# Designing a nanobody against a Corynebacterium helix-turn-helix protein

The target is a helix-turn-helix domain-containing protein from Corynebacterium, possibly a single domain of it.

Target sequence: MTYQIRPQVLDKIRADRGLSSDEHLARELGLSLGTISGIRRGRQPSFATAMKLIQAARITDIRAAVVRTAEPLAA

Starting nanobody, numbered sequentially along the chain: QVQLQESGGGLVQAGGSLRLSCAASGNSYDFYGMGWYRQAPGKEREFVAAILLEFAYFYADSVKGRFTISRDNAKNTVYLQMNSLKPEDTAVYYCASAVFIYWGQGTQVTVSS

The predicted pose of the binder on its target:
């Protein structure tokens, strides 16, 4: 794993589209609820899924959507 | 507005190499999300490779180990180094913004057997 999607991406889509649950979000985007739940827990999605989320959130600065998987723990 | 200019395509023998370049202009914030797609005759456009930020690299399974995406921040340019080319790599290769779906005009790559 090299990256995670920031949960704020999912929250922004829900807010923008008035979606009351991650279940509604999953249906809206044609994804499974398991995919959405995994992303919230830091699972790295496929490239296609990542781009779908970033585009759906209308995010233009990729740094607002993607974060590097945590560096080795310093302590 | 983003303008994307591909170059480096051509005719090459199977087993050979080519390096494609994509120069981006007008994009003040998003050379962190650039990639390559390709479309062969009669097929749907398919993902080839992308680079998100300086740490997230993506490759289609069909090109892993043979193609390498890289970027030169000073030139705002993304490269696709294509090694061990096969006839099935024959396609028009498009540079694209990974976040904005802006496409270049495409550059033809033809791999002869």
């Amino acid at each position: 794993m090299t990256y995670q999607i920031r949960p704020q991406v999912l929250d922004k889509i829900r807010a923008d589209r008035g979606l009351s649950s991650d279940e509604h979000l999953a249906r809206e985007l044609g994804l499974s609820l398991g995919t959405i739940s995994g992303i919230r827990r830091g699972r790295q999605p496929s490239f296609a899924t990542a781009m779908k989320l970033i585009q759906a959130a209308r995010i233009t600065d990729i740094r607002a959507a993607v974060v590097r998987t945590a560096e080795p723990l310093a302590a | 507005q983003v303008q994307l200019q591909e170059s480096g395509g051509g005719l090459v023998q199977a087993g050979g190499s080519l390096r494609l370049s994509c120069a981006a202009s007008g994009n003040s914030y998003d050379f962190y999300g650039m990639g390559w797609y390709r479309q062969a005759p009669g097929k749907e456009r398919e993902f080839v490779a992308a680079i998100l930020l300086e740490f997230a690299y993506f490759y289609a399974d069909s090109v892993k180990g043979r193609f390498t995406i890289s970027r030169d921040n000073a030139k705002n340019t993304v490269y696709l180094q294509m090694n061990s080319l096969k006839p099935e790599d024959t396609a028009v290769y498009y540079c694209a913004s990974a976040v904005f779906i802006y496409w270049g005009q495409g550059t033809q790559v033809t791999v002869s057997s």

All structures and binding changes here are computed predictions, and none has been confirmed by measurement.

## CDR1, CDR2 and the target's Tyr3

Q: Binder Asp30 grazes target Thr60, binder Phe55 packs on target Val66, Val67 and Arg68, and binder Ala56 meets target Tyr3. What do D30I, F55W and A56L do?

A: Predicted binding is stronger, and this becomes the best design so far. Trp55 trades target Val66 for Tyr3, which Leu56 also touches. Ile30 makes no steady contact, and binder Leu52 loses target Met51. Larger hydrophobic side chains may cover Tyr3 better, though the three mutations share the credit.

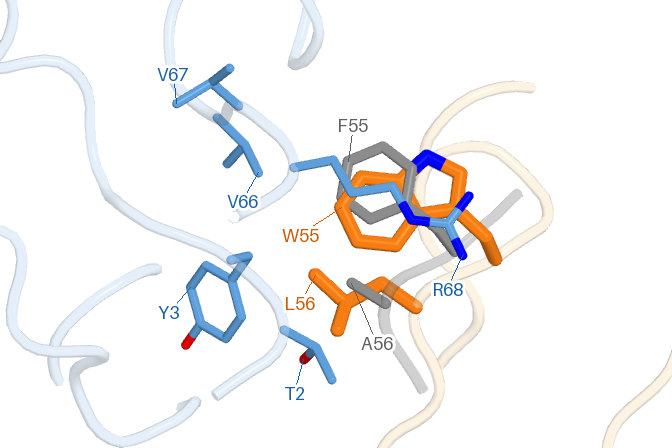
F55W and A56L near target Tyr3, Val67 and Arg68, with old side chains gray, new ones orange and target residues blue. Dashes in these pictures mark polar contacts in a single prediction; the description keeps to bonds found in a majority of the models.

Q: Binder Tyr32 lies against target Arg63, and binder Leu56 against target Tyr3. How does a design with Y32H and L56I compare?

A: It is a poorer predicted binder, so both mutations are dropped. His32 touches target Ile62 instead of Arg63, while Ile56 stays on Tyr3. Losing the aromatic contact with arginine may matter, as may isoleucine's branching next to the backbone.

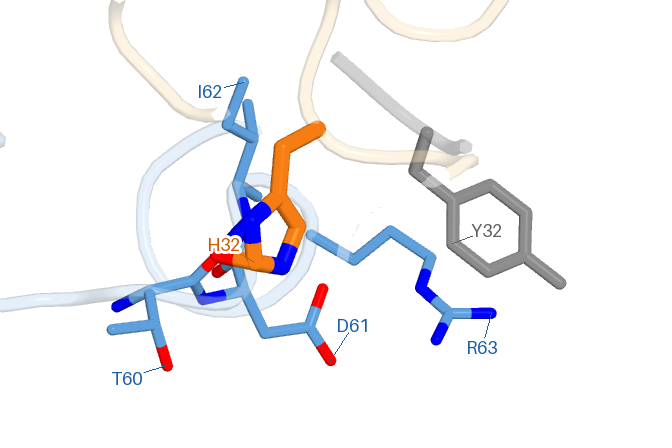
Y32H beside target Ile62 and Arg63.

Q: Binder Tyr32 touches target Arg63, and binder Phe58 touches target Tyr3 and Phe47. Binder Val99 packs on target Ile54 and hydrogen-bonds through its backbone to target Gln55. What follows from Y32E, F58Y and V99Y?

A: The design is predicted to bind far worse and is discarded. The nanobody cannot be placed reliably on the target, so there are no contacts to explain the loss.

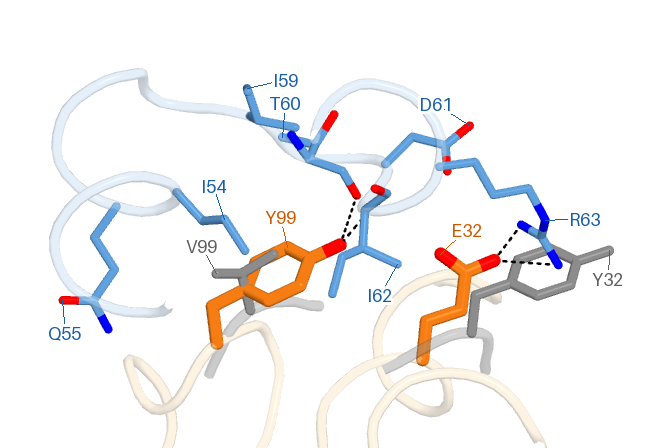
V99Y and Y32E with target Ile54, Gln55 and Arg63.

## Binder position 52 and the target's helices

Q: Binder Tyr29 rests on target Thr60 and Asp61, binder Leu52 touches target Ile62, and binder Ala98 brushes target Thr60. What happens with Y29K, L52W and A98G?

A: The result is a better predicted binder, and all three mutations carry forward. Trp52 reaches target Phe47, Ala50, Met51, Ile54, Ile62 and Val66, and binder Val99 gains target Met51. Lys29 sits against the target's acidic Asp61, while Gly98 remains peripheral. The broad indole ring plausibly fills a hydrophobic hollow that leucine only edged, although its effect is not isolated.

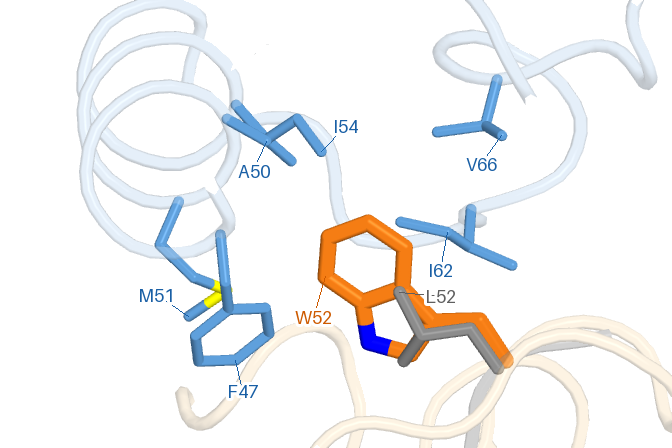
L52W among target Phe47, Ala50, Met51, Ile54, Ile62 and Val66.

Q: Binder Lys29 contacts target Asp61, and binder Leu56 contacts target Tyr3. What if both become methionine, through K29M and L56M?

A: Predicted binding is weaker, and neither mutation stays. Met29 only skims target Thr60. Met56 touches target Tyr3 and Val66, but binder Trp52 loses Val66. Removing a positive charge beside Asp61 could be costly, as could disturbing the tryptophan's packing.

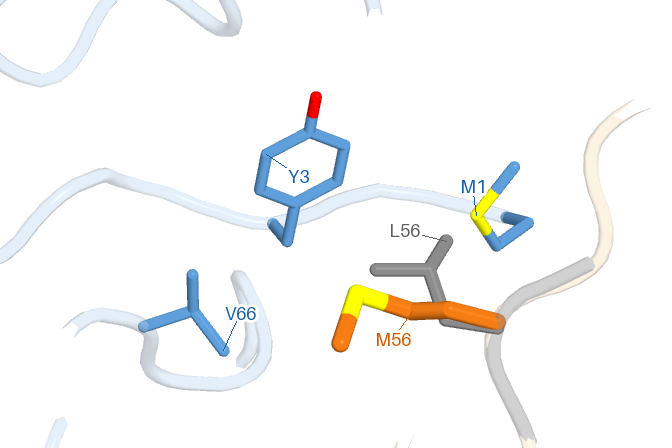
L56M near target Met1, Tyr3 and Val66.

Q: Binder Lys29 meets target Asp61, binder Trp52 spans the hollow, and binder Trp55 covers target Met1, Tyr3, Val67 and Arg68. How do K29S, W52V and W55Q fare?

A: This is a far poorer predicted binder and is set aside. Ser29 still touches Asp61, but Val52 keeps only target Ile62. Gln55 hydrogen-bonds to target Arg68, which binder Leu53 and Leu56 now also touch. That bond probably cannot replace the surface buried by the tryptophans.

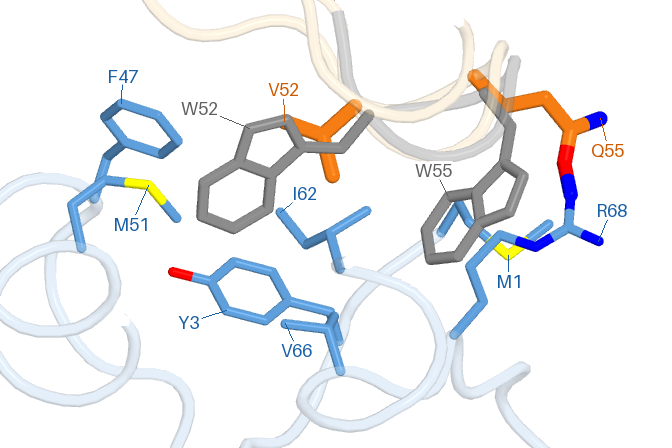
W52V and W55Q with target Tyr3, Phe47, Ile62 and Arg68.

Q: Binder Leu53 packs on target Ile62, Arg63 and Val66, and binder Phe100 on target Phe47 and Met51. What is the effect of L53M and F100Y?

A: Predicted binding is about the same, so the best design so far stands. Met53 keeps leucine's partners, and Tyr100 retains Met51 but loses Phe47. Both mutations roughly preserve side-chain size, which may explain the tolerance.

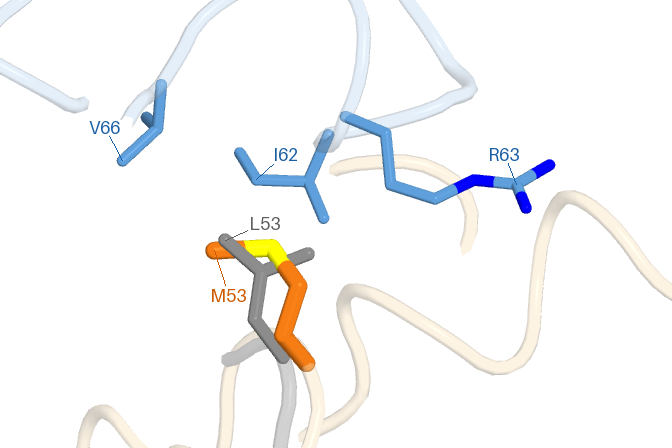
L53M against target Ile62, Arg63 and Val66.

Q: Binder Trp52 occupies the hollow, and binder Ile101 rests on target Thr60. Where do W52F and I101S leave the design?

A: It is predicted to bind worse, and neither mutation is kept. Phe52 holds target Phe47, Met51 and Ile62 but misses Ala50, Ile54 and Val66, while Ser101 hardly reaches Thr60. Binder Ala50 and Leu53 lose some packing too. A single ring seems too small for the hollow, though the serine may contribute.

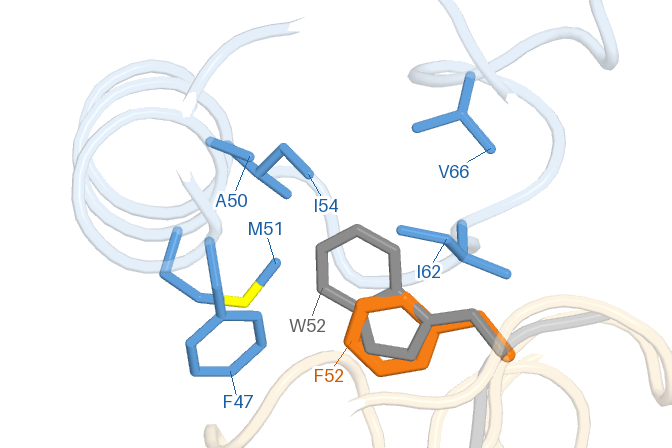
W52F amid target Phe47, Met51, Ile54, Ile62 and Val66.

## The target's Arg63, Phe47 and N-terminus

Q: Binder Tyr32 both packs on and hydrogen-bonds to target Arg63. Binder Ala50 touches target Phe47, and binder Phe58 touches target Tyr3 and Phe47. What comes of Y32I, A50T and F58Q?

A: Predicted binding is far weaker, and the design is dropped. Ile32 packs on target Ile62 and Arg63 without the hydrogen bond. Thr50 and Gln58 both touch target Phe47, but Gln58 misses Tyr3. The lost bond and the added polarity against an aromatic surface are both plausible causes.

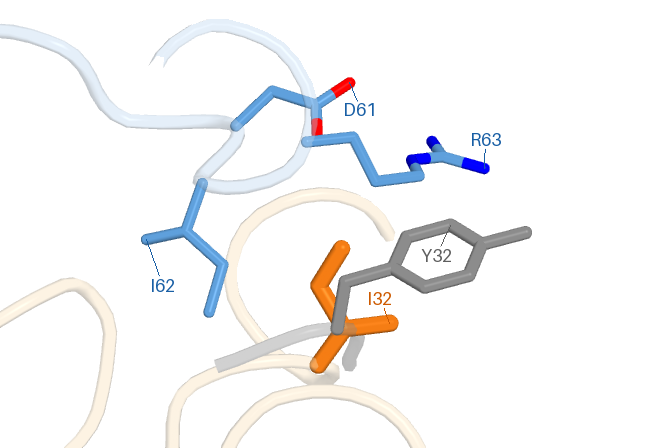
Y32I beside target Asp61, Ile62 and Arg63.

Q: Binder Leu56 touches target Tyr3, and binder Gly98 skims target Ile59 and Thr60. Binder Val99 packs on target Met51, Ile54 and Thr60, with its backbone bonded to target Gln55. What about L56Y, G98N and V99S?

A: The design is a poorer predicted binder and goes no further. Tyr56 spreads over the target's N-terminus and Arg68, hydrogen-bonding to Thr2's backbone, while Asn98 bonds to the backbone of target Ile59. However, Ser99 exchanges valine's contacts for target Arg58, and binder Trp55 loses target Tyr3 and Val67. The new hydrogen bonds apparently do not repay the packing they displace.

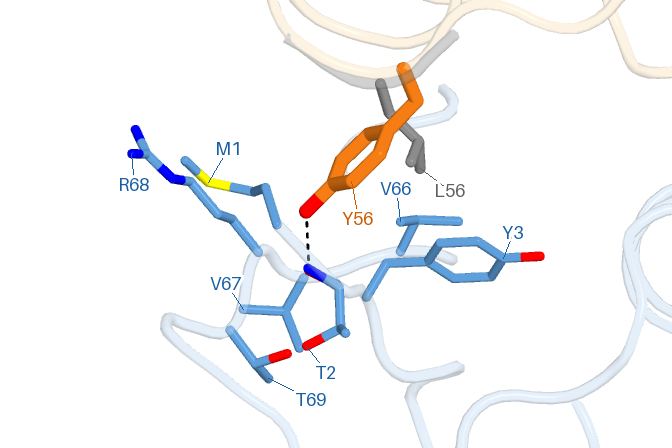
L56Y near target Met1, Thr2, Tyr3 and Arg68.

## CDR2 and CDR3 around the target's Ile62

Q: Binder Trp52 lies in the hollow, binder Leu56 on target Tyr3, and binder Gly98 near target Ile59 and Thr60. What do W52Y, L56I and G98I bring?

A: Far weaker predicted binding rules this design out. No dependable binding arrangement emerges, so contacts cannot show which mutation is responsible.

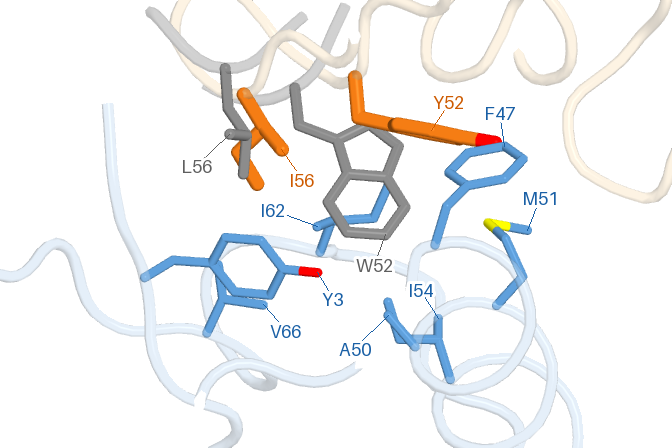
W52Y and L56I with target Tyr3, Phe47, Met51 and Ile62.

Q: Binder Leu53 contacts target Ile62, Arg63 and Val66, and binder Ile101 contacts target Thr60. How does the nanobody respond to L53F and I101T?

A: It is predicted to bind better and becomes the best design so far. Both residues keep their partners. Binder Ile30 gains target Thr60, while binder Trp52 and Trp55 lose target Ala50 and Val67, respectively. The contacts do not clearly explain the gain, but a flat ring may cover this patch more fully than leucine or methionine.

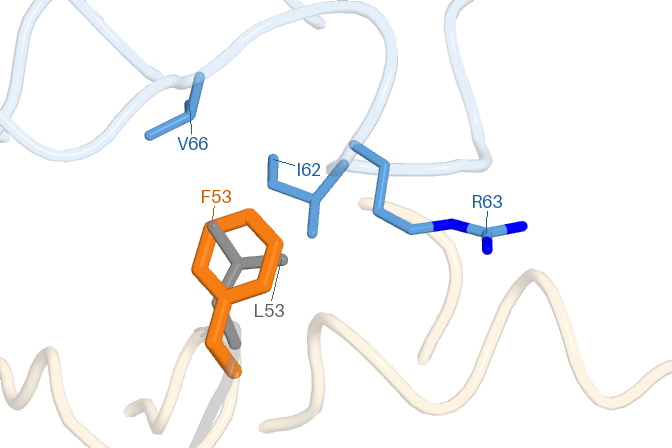
L53F against target Ile62, Arg63 and Val66.

Q: Binder Leu56 meets target Tyr3. Binder Val99 and Phe100 both pack on target Met51 and Gln55, and Val99 also touches target Ile54 and keeps its backbone bond. What do L56V, V99T and F100P do?

A: The design is predicted to bind far worse and is not retained. Val56 still touches Tyr3. Thr99 keeps the Gln55 bond and adds one to target Ile59's backbone but leaves Met51, which Pro100 only brushes. Thinner packing on Met51 or a shorter reach toward Tyr3 could be responsible.

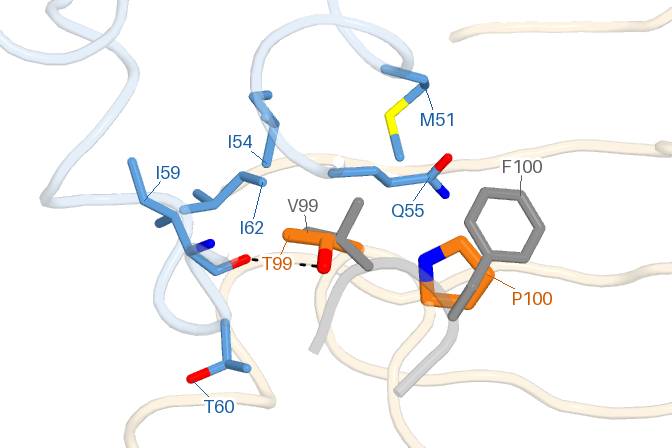
V99T and F100P near target Met51, Gln55 and Ile59.

Q: Binder Tyr32 bonds to target Arg63, binder Trp52 sits in the hollow, and binder Leu56 touches target Tyr3. How do Y32I, W52I and L56V turn out?

A: They give a far poorer predicted binder and are all dropped. The modelled placement is too uncertain to interpret, though the outcome agrees with earlier designs that replace these residues.

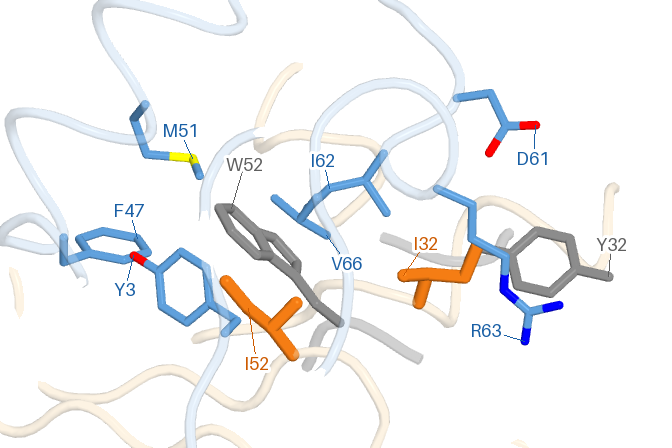
W52I and Y32I with target Phe47, Met51, Ile62 and Arg63.

Q: Binder Tyr32 and Leu56 hold target Arg63 and Tyr3, respectively, while binder Tyr57 has no steady partner. What results from Y32I, L56V and Y57E?

A: Predicted binding is far weaker, leaving the best design so far unchanged. Ile32 again packs without the hydrogen bond, Val56 stays on Tyr3, and Glu57 makes no lasting contact. Binder Ile30 and Thr101 both lose target Thr60. Retaining Trp52 appears insufficient when its surroundings change this way.

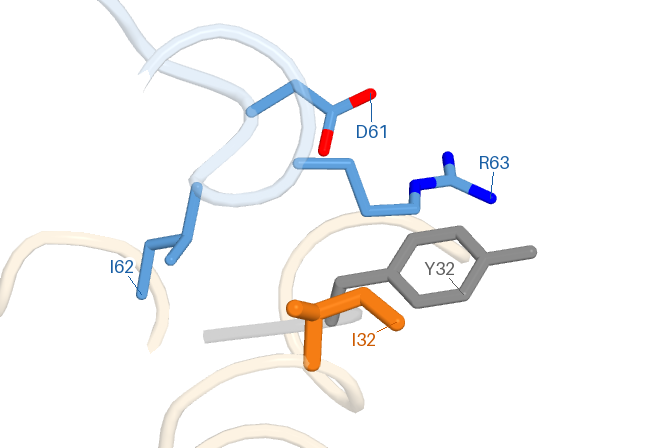
Y32I next to target Ile62 and Arg63.

Q: Binder Gly33 grazes target Ile62, while binder Val99 and Phe100 cover target Met51 and Gln55. What happens with G33S, V99T and F100P?

A: Predicted binding is essentially unchanged, and the mutations are not adopted. Ser33 packs on Ile62, and Thr99 and Pro100 behave much as before. Since that pair fares far worse alongside L56V, shortening Leu56 is the likelier cause of the earlier loss, unless Ser33 compensates here.

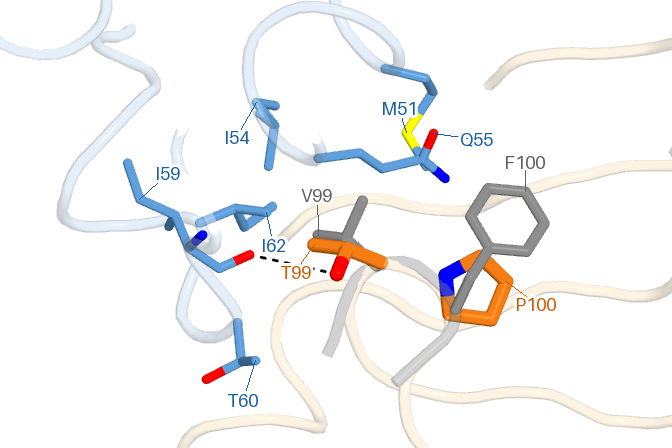
V99T and F100P beside target Met51, Ile54, Gln55 and Ile59.

## The complete interface

The best design overall carries Y29K, D30I, L52W, L53F, F55W, A56L, A98G and I101T. It is predicted to bind far better than the starting nanobody, with moderate confidence in its modelled interface.

Final sequence: QVQLQESGGGLVQAGGSLRLSCAASGNSKIFYGMGWYRQAPGKEREFVAAIWFEWLYFYADSVKGRFTISRDNAKNTVYLQMNSLKPEDTAVYYCASGVFTYWGQGTQVTVSS

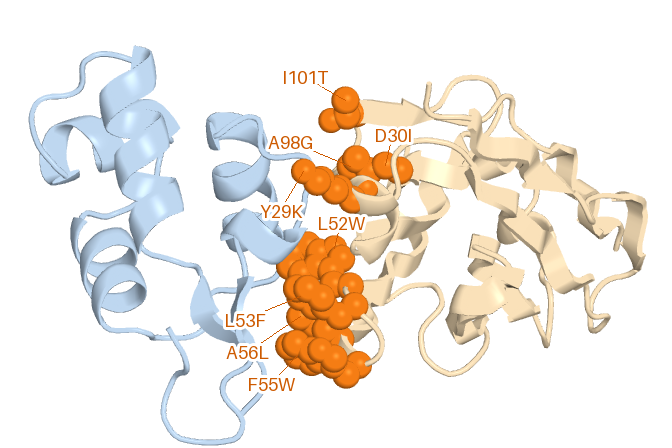
The whole final complex, with the target pale blue, the binder pale orange and side chains that differ from the start as orange spheres.

The predictions favor large hydrophobic side chains on this target. Binder position 52 prefers tryptophan, spanning target Phe47, Met51, Ile54, Ile62 and Val66, with binder Phe53 alongside. Target Tyr3 suits the binder's Trp55, Leu56 and Phe58. Target Arg63 favors binder Tyr32, which offers both a ring and a hydrogen bond, and target Asp61 may favor binder Lys29. In CDR3, binder Val99 supplies packing and a backbone bond to target Gln55, though positions 99 and 100 tolerate some change.

Because the mutations come in groups, these preferences are inferences. The predictions argue against shrinking Trp52, replacing Tyr32 or Leu56, and trading hydrophobic packing for polar contacts.